Mutating a nanobody against antibiotic biosynthesis monooxygenase

Target, antibiotic biosynthesis monooxygenase (possibly one domain of it): MLINAVVYTVPEDRADEVERMFAELAAASRKEPGCLGYEVMRGGEGARGTFALFEKWRDQAALDEHMAAEHFIRLGLNGVRPIATGRTAVKGALVA

Starting nanobody, numbered sequentially along the chain: EVQLVESGGGLVQAGGSLRLSCVASGIDIDNQLMAWYRQPPGNERDWVATIFKSITNYADSVKGRFTVSRDNAKNTLYLQMNSLEPEDTATYYCWDDDRDIWGQGTLVTVSS

Backbone model:
Amino acid sequence: MLINAVVYTVPEDRADEVERMFAELAAASRKEPGCLGYEVMRGGEGARGTFALFEKWRDQAALDEHMAAEHFIRLGLNGVRPIATGRTAVKGALVA
Amino acid sequence: EVQLVESGGGLVQAGGSLRLSCVASGIDIDNQLMAWYRQPPGNERDWVATIFKSITNYADSVKGRFTVSRDNAKNTLYLQMNSLEPEDTATYYCWDDDRDIWGQGTLVTVSS
């Protein structure tokens, strides 16, 4: 199992739009055979423009397939990323 | 010191063809998610094409006319543009996902 953890920062005045994009992206991603989980959180008070993604993939090949999927290209690459002011991603193993 | 350098832009007549190149240095483009974008004069930057491993995707406006490819031995990304239209006039940019870097752009002008 491969975990992809991503934190996005977006302008707060665009954050409602970004939340809708992430909701659609998560729903489509969960339908991928290699997706074992796809969770998105939005920051609370004082962090309403921050989003954190916790993605569970069967292996690297499954994540590679996700990065080529239509929903990732439309919503991730061409949706959220042009709006984002910051992005940090870490891949690793689930510890607990 | 990762750099992407686009070239191959120029003036071309409608219906013509042009091949753009994006030479990468400081990174190995093998297995990288890379893309072409374009910015028409006075407009925002638009996605054109994406390549990841052997998988390619295209914007509807260019599908069937443009082909993205890469030559890993030359560390170079290509965009073959056929059946060019005046609406394809733009500065074309190469982009690398992993480092979130852009080239300087190459201007393509399509005359009627």

All structures and effects on binding were computed, not measured.

Variant 1 carried p.Lys53Gly in CDR2, where the binder's lysine had formed a salt bridge with target Asp64. Carrying this mutation, the binder was predicted to bind worse than the starting design, which remained the current lead. No reliable placement on the target emerged. Glycine cannot pair with a carboxylate, and in this background there may have been too little else to hold the loop against the target.

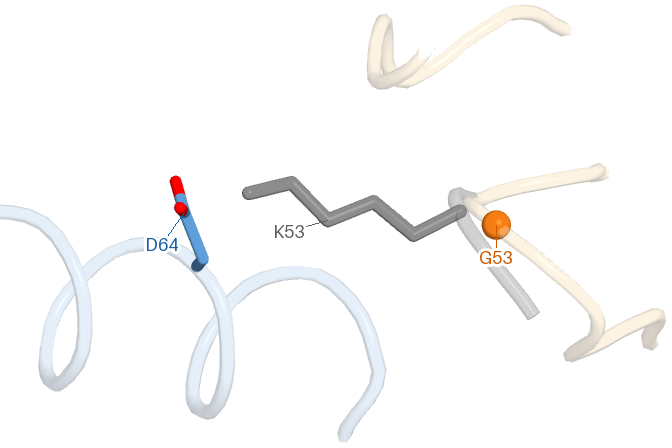
Binder mutation p.Lys53Gly beside target Asp64, with the old side chain in gray, the new residue in orange and the target in blue. Here and below, any dashes link polar atoms that lie close in one sampled model; a bond that most other predictions lack is treated as absent in the text.

Variant 2 introduced p.Asn57Leu at a CDR2 residue that had rested against target Ile73. With this mutation made, predicted binding went down, and the current lead was kept. The binding orientation was uncertain, so no contacts could explain the result. Leucine might seem a natural partner for isoleucine, but it lacks asparagine's hydrogen-bonding amide, which may have mattered here.

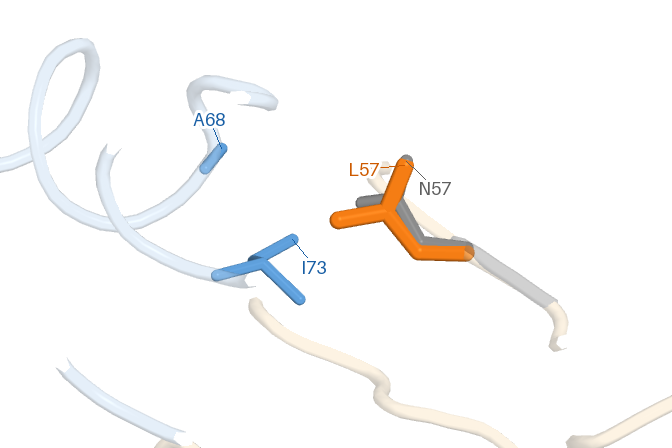
Binder mutation p.Asn57Leu near target Ala68 and Ile73, overlaid on the earlier design's pose.

Variant 3 made p.Leu33Trp in CDR1, where leucine had lain against target Met67 and Phe72. This variant was expected to associate less readily than the current lead and was dropped. Again the complex could not be modelled with confidence. Tryptophan kept the position hydrophobic, but its broad, rigid indole may have been too bulky for the space.

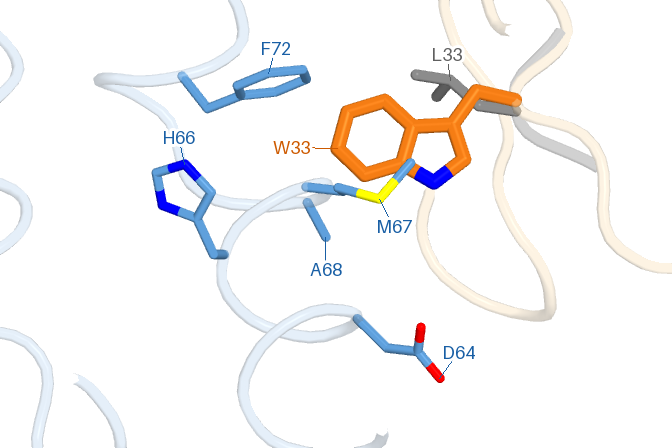
Binder mutation p.Leu33Trp near target Met67 and Phe72, superimposed on the earlier design's pose.

Variant 4 carried p.Ile55Phe in CDR2, replacing an isoleucine that had contacted target Ala68. The mutation yielded a binder predicted to grip the target far more firmly, and it became the current lead. Phe55 kept the Ala68 contact and extended across target Asp64 and Glu65, while binder Leu33 now reached target Leu77. The flat ring probably covered more of this helical surface, since even acidic residues offer nonpolar carbons to lie against.

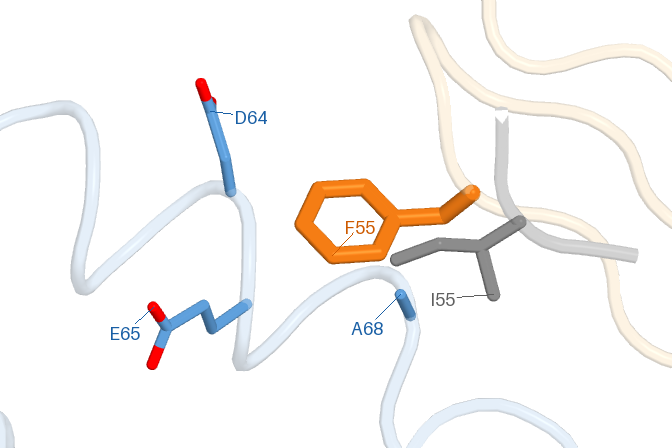
Binder mutation p.Ile55Phe with target Asp64, Glu65 and Ala68.

Variant 5 combined p.Phe52Val and p.Lys53Gly in CDR2 with p.Asp98Glu in CDR3. Binder Phe52 had contacted target Asp64 and Met67, Lys53 had leaned on Asp64 and formed a salt bridge with it, and Asp98 had no consistent partner. The predicted effect on binding was positive, and all three mutations passed into the current lead. Val52 retained both contacts and added target Ala68, which binder Phe55 gave up. Gly53 only grazed Asp64, and Glu98 found no stable partner. A smaller residue at 52 may have let the loop settle closer, though no single mutation could be credited. The salt bridge at 53 was evidently dispensable in this setting.

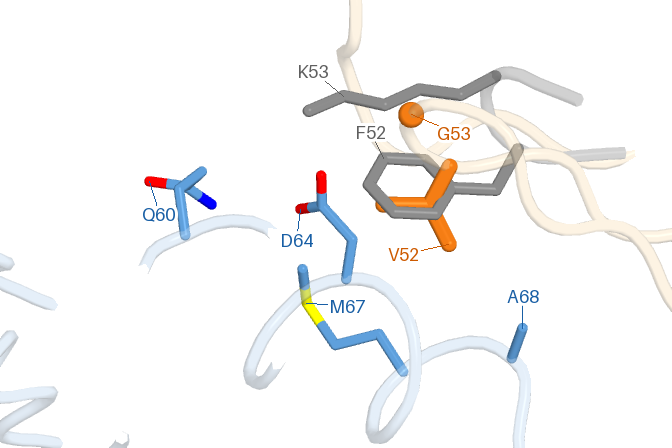
Binder mutations p.Phe52Val and p.Lys53Gly with target Asp64, Met67 and Ala68.

Variant 6 brought together p.Gly53Ser, p.Phe55Gln and p.Thr56Gly in CDR2. Binder Phe55 had covered target Asp64 and Glu65, while Gly53 and Thr56 had only brushed Asp64 and Ala68, respectively. Against the current lead, the prediction came out far worse, and the set was discarded. Ser53 stayed marginal to Asp64, Gln55 made only faint contact with Ala68, and Gly56 had no lasting contact. Losing the ring was the likeliest cause, although the added glycine could also have loosened the loop.

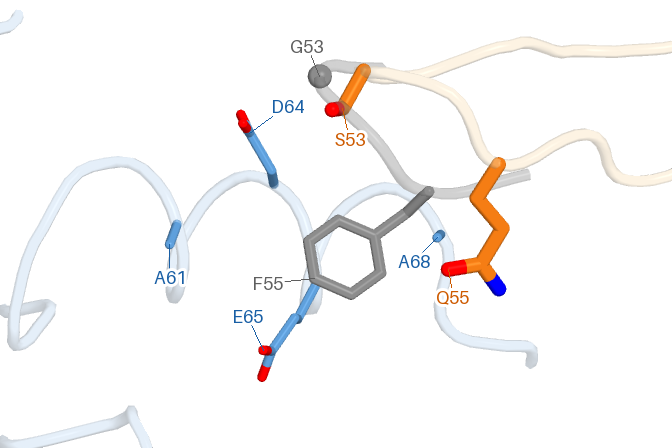
Binder mutations p.Phe55Gln and p.Gly53Ser near target Asp64, Glu65 and Ala68.

Variant 7 combined p.Val52Phe, p.Phe55Ile and, in CDR3, p.Asp100Thr. Binder Val52 had sat against target Asp64, Met67 and Ala68, Phe55 against Asp64 and Glu65, and Asp100 had skimmed Arg81. Carrying these mutations, the binder was predicted to bind far worse than the current lead, which stood. No dependable bound arrangement was found. The changes restored the CDR2 of variant 1, with neither Lys53 nor Phe55, which plausibly left the loop poorly anchored. The share due to Thr100 could not be separated.

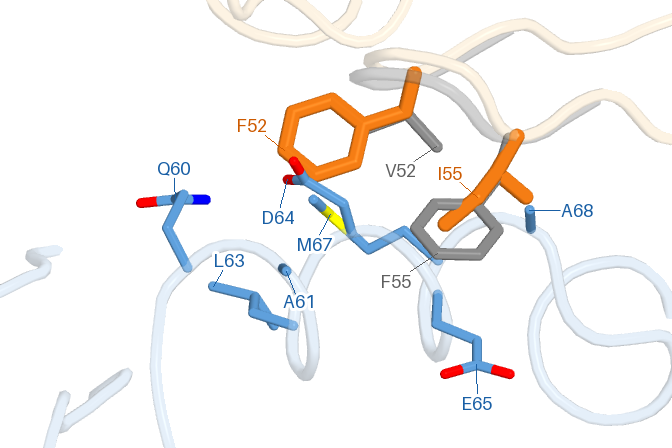
Binder mutations p.Val52Phe and p.Phe55Ile near target Asp64, Glu65, Met67 and Ala68, overlaid on the earlier design's pose.

Variant 8 made p.Phe55Arg, replacing the ring that lay over target Asp64 and Glu65. With this change, predicted binding fell steeply, and Phe55 was retained. Arg55 formed a salt bridge with Glu65 and contacted target Ala68. Elsewhere, binder Thr50 met target Ile73, but framework Tyr37 lost its hydrogen bond to target Asn78. An exposed ion pair, costly to desolvate and made by a flexible side chain, was probably a poor substitute for the ring's packing.

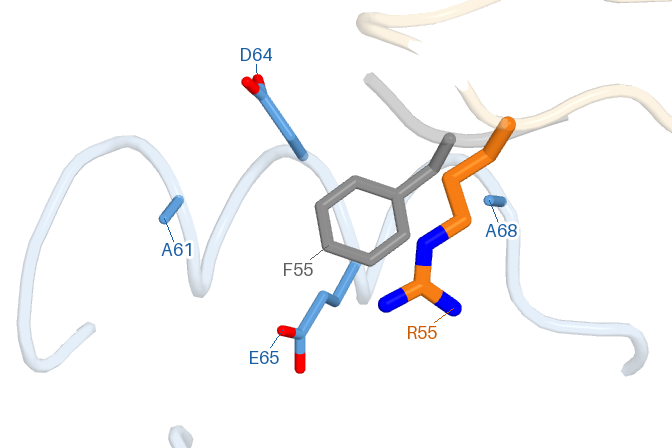
Binder mutation p.Phe55Arg with target Asp64, Glu65 and Ala68.

Variant 9 introduced p.Asp100Met at the CDR3 position that had only glanced off target Arg81. This variant was expected to associate about as readily as the current lead, and it was not adopted. Met100 lightly touched target Arg87, and binder Trp95 lost its contact with target Leu77. Exchanging an acid for a hydrophobic residue with so little effect suggested that position 100 was peripheral.

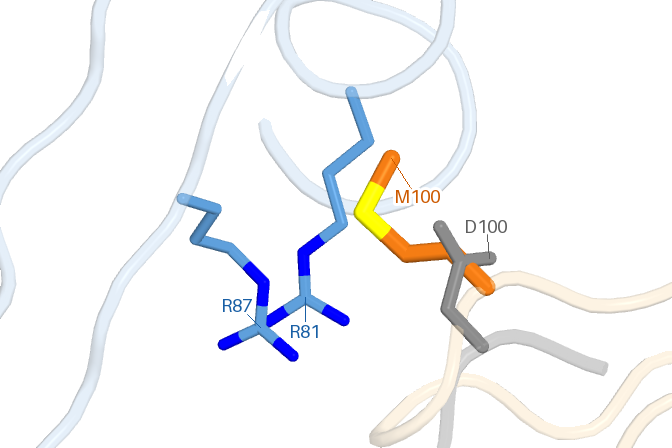
Binder mutation p.Asp100Met near target Arg81 and Arg87.

Variant 10 carried p.Trp95Tyr in CDR3, where tryptophan had rested on target Leu77. The mutation yielded a binder predicted to hold the target more firmly, and it took over as the current lead. Tyr95 kept the Leu77 contact and added a hydrogen bond to target Arg81, while binder Asp97 also came up against Leu77. Tyrosine appeared to suit this boundary between nonpolar and charged surface, offering a ring to the leucine and a hydroxyl to the arginine.

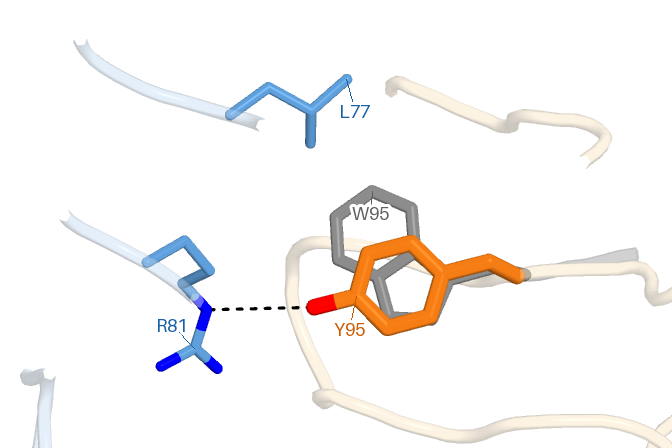
Binder mutation p.Trp95Tyr with target Leu77 and Arg81.

Variant 11 made p.Phe55Lys at the binder's contact with target Asp64 and Glu65. The predicted effect on binding was strongly negative, and the current lead was unchanged. Lys55 contacted target Ala68 without pairing with either acid, and the binder shifted on the target. Binder Tyr37 moved its hydrogen bond from target Asn78 to the Leu77 backbone, Asn57 lost one to the Ala68 backbone, and Asp97 left Leu77. New contacts from binder Leu33 to target Phe72, and a salt bridge from binder Glu44 to target Arg14, did not compensate. The ring may therefore have helped set the orientation of the whole nanobody.

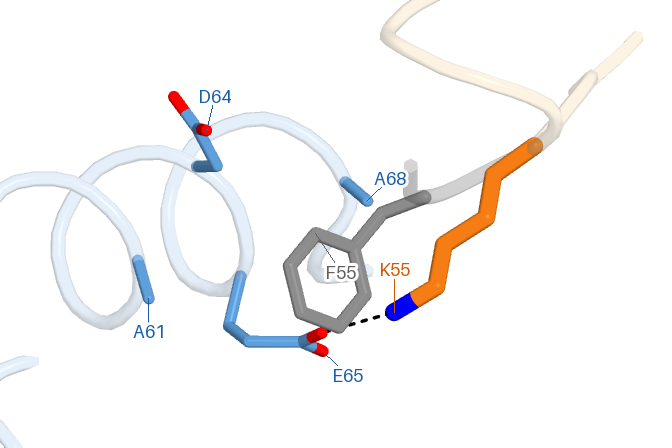
Binder mutation p.Phe55Lys near target Asp64, Glu65 and Ala68.

Variant 12 introduced p.Leu33Met, at a leucine that by then contacted target Met67 and Leu77. Compared with the current lead, the prediction was worse, and leucine stayed. Met33 kept both partners and added target Phe72, but binder Asp97 lost touch with Leu77. The longer, more flexible chain may have fitted less snugly than branched leucine despite its wider reach.

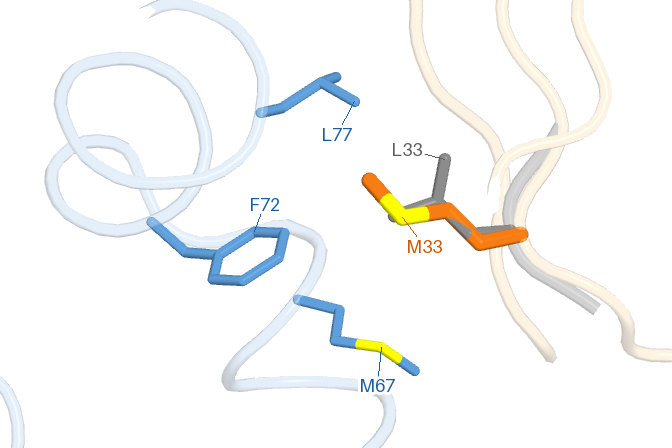
Binder mutation p.Leu33Met with target Met67, Phe72 and Leu77.

Variant 13 placed p.Leu33Tyr against the same target residues, Met67 and Leu77. Carrying it, the binder was predicted to bind far worse than the current lead, and the mutation was rejected. Tyr33 contacted target Met67, Phe72 and Leu77 and hydrogen-bonded to the Met67 backbone, while binder Asp97 again parted from Leu77. The contacts alone did not explain so large a loss. Together with tryptophan and methionine, the result suggested little room for anything longer than leucine.

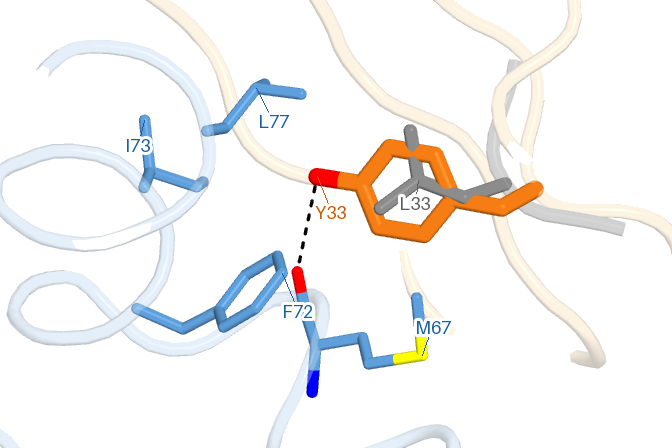
Binder mutation p.Leu33Tyr with target Met67, Phe72 and Leu77.

Variant 14 combined p.Gly53Tyr, p.Tyr95Trp and p.Arg99Asp. Binder Gly53 had been marginal to target Asp64, Tyr95 had contacted Leu77 and hydrogen-bonded to Arg81, and Arg99 in CDR3 had brushed Arg87. With these mutations made, predicted binding dropped sharply, and none was kept. Tyr53 still only grazed Asp64, Trp95 kept Leu77 but lacked the hydrogen bond, and Asp99 had no consistent partner. Binder Leu33 traded target Leu77 for Phe72, Val52 left Ala68, and Asp97 left Leu77. Undoing the gain of variant 10 probably contributed, but the other mutations may have added to the loss.

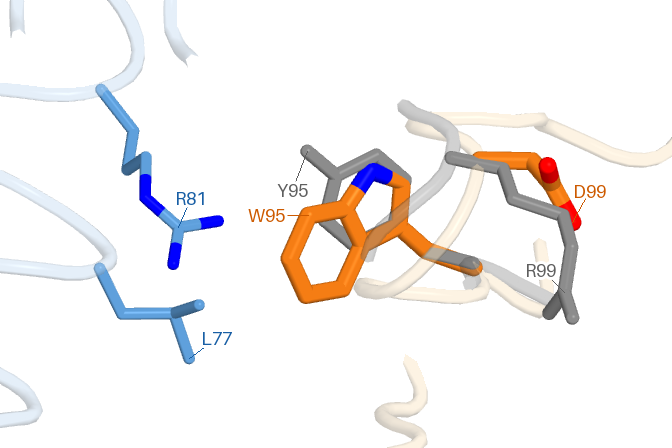
Binder mutations p.Tyr95Trp and p.Arg99Asp near target Leu77 and Arg81.

Variant 15 carried p.Phe55Glu, in place of the ring spanning target Asp64 and Glu65. This variant was expected to associate far less readily than the current lead and was set aside. Glu55 contacted only target Ala68, and binder Asp97 lost its Leu77 contact. Repulsion from the neighbouring acids may have played a part, but positive residues had also fared badly, which pointed to the missing ring as the common cause.

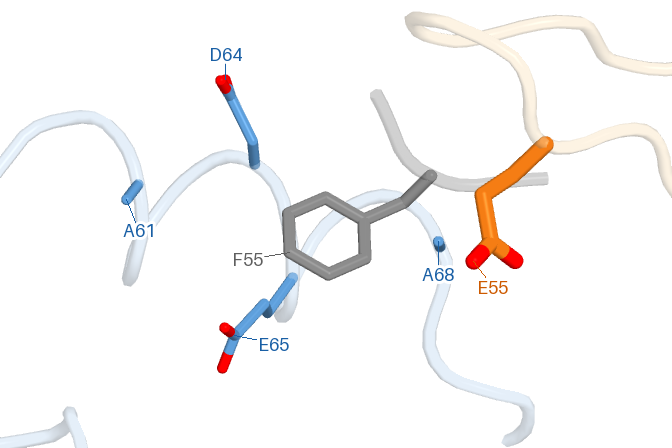
Binder mutation p.Phe55Glu near target Asp64, Glu65 and Ala68.

Variant 16 made p.Tyr95Glu, replacing the residue that linked target Leu77 and Arg81. The mutation yielded a binder predicted to grip far less firmly than the current lead, so Tyr95 remained. Glu95 formed a salt bridge with Arg81 but abandoned Leu77, as did binder Leu33 and Asp97, and Tyr37 lost its hydrogen bond to target Asn78. Binder Leu33, Trp47 and Phe55 picked up target Phe72, Leu77 and Ala68, respectively. Charge pairing apparently could not replace aromatic cover over the leucine.

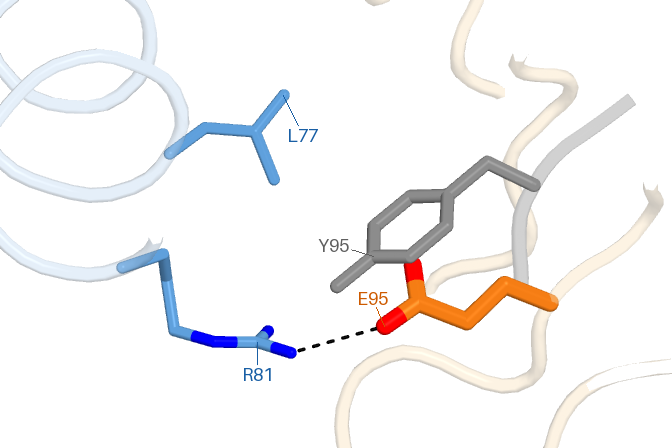
Binder mutation p.Tyr95Glu with target Leu77 and Arg81.

The best design overall was variant 10, carrying p.Phe52Val, p.Lys53Gly, p.Ile55Phe, p.Trp95Tyr and p.Asp98Glu. It was predicted to bind far better than the starting nanobody, with a confidently modelled interface.

Final sequence: EVQLVESGGGLVQAGGSLRLSCVASGIDIDNQLMAWYRQPPGNERDWVATIVGSFTNYADSVKGRFTVSRDNAKNTLYLQMNSLEPEDTATYYCYDDERDIWGQGTLVTVSS

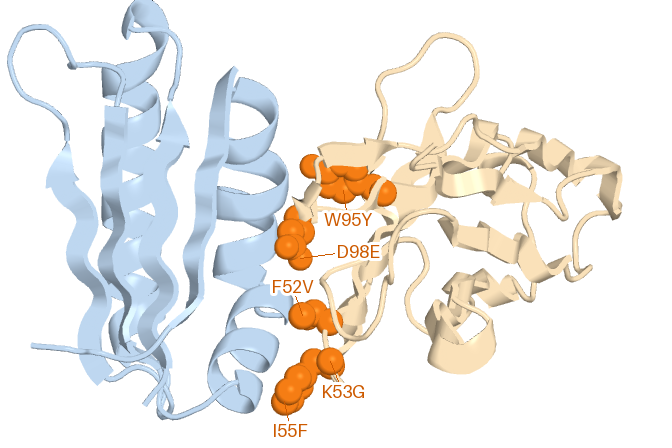
The whole final complex, with the target in pale blue, the binder in pale orange and the side chains that differ from the start as orange spheres.

For this largely helical site, the predictions favored close-fitting nonpolar side chains supported by hydrogen bonds. The clearest preferences in the binder were phenylalanine at 55 over target Asp64 and Glu65, tyrosine at 95 serving both Leu77 and Arg81, and leucine at 33 against Met67 and Leu77. Asparagine at 57, which contacted target Ile73 and hydrogen-bonded to the Ala68 backbone, was preferred to leucine. Compact Val52 sat against target Asp64, Met67 and Ala68, though it was favored only as a set with Gly53 and Glu98.

The final model also included contacts from binder residues that were never varied: framework Tyr37 with target Asn78, Trp47 with Ile73 and Asn78, and Asp97 with Leu77 and, through salt bridges, Arg81 and Arg87. The backbone at binder positions 97 and 98 hydrogen-bonded to target Arg87, while position 100, beside Arg81, seemed tolerant of change. The predictions disfavored longer or bulkier residues at 33, isoleucine or charged residues at 55, and glutamate at 95. Above all, they argued against giving up a well-seated aromatic ring to chase a nearby charge.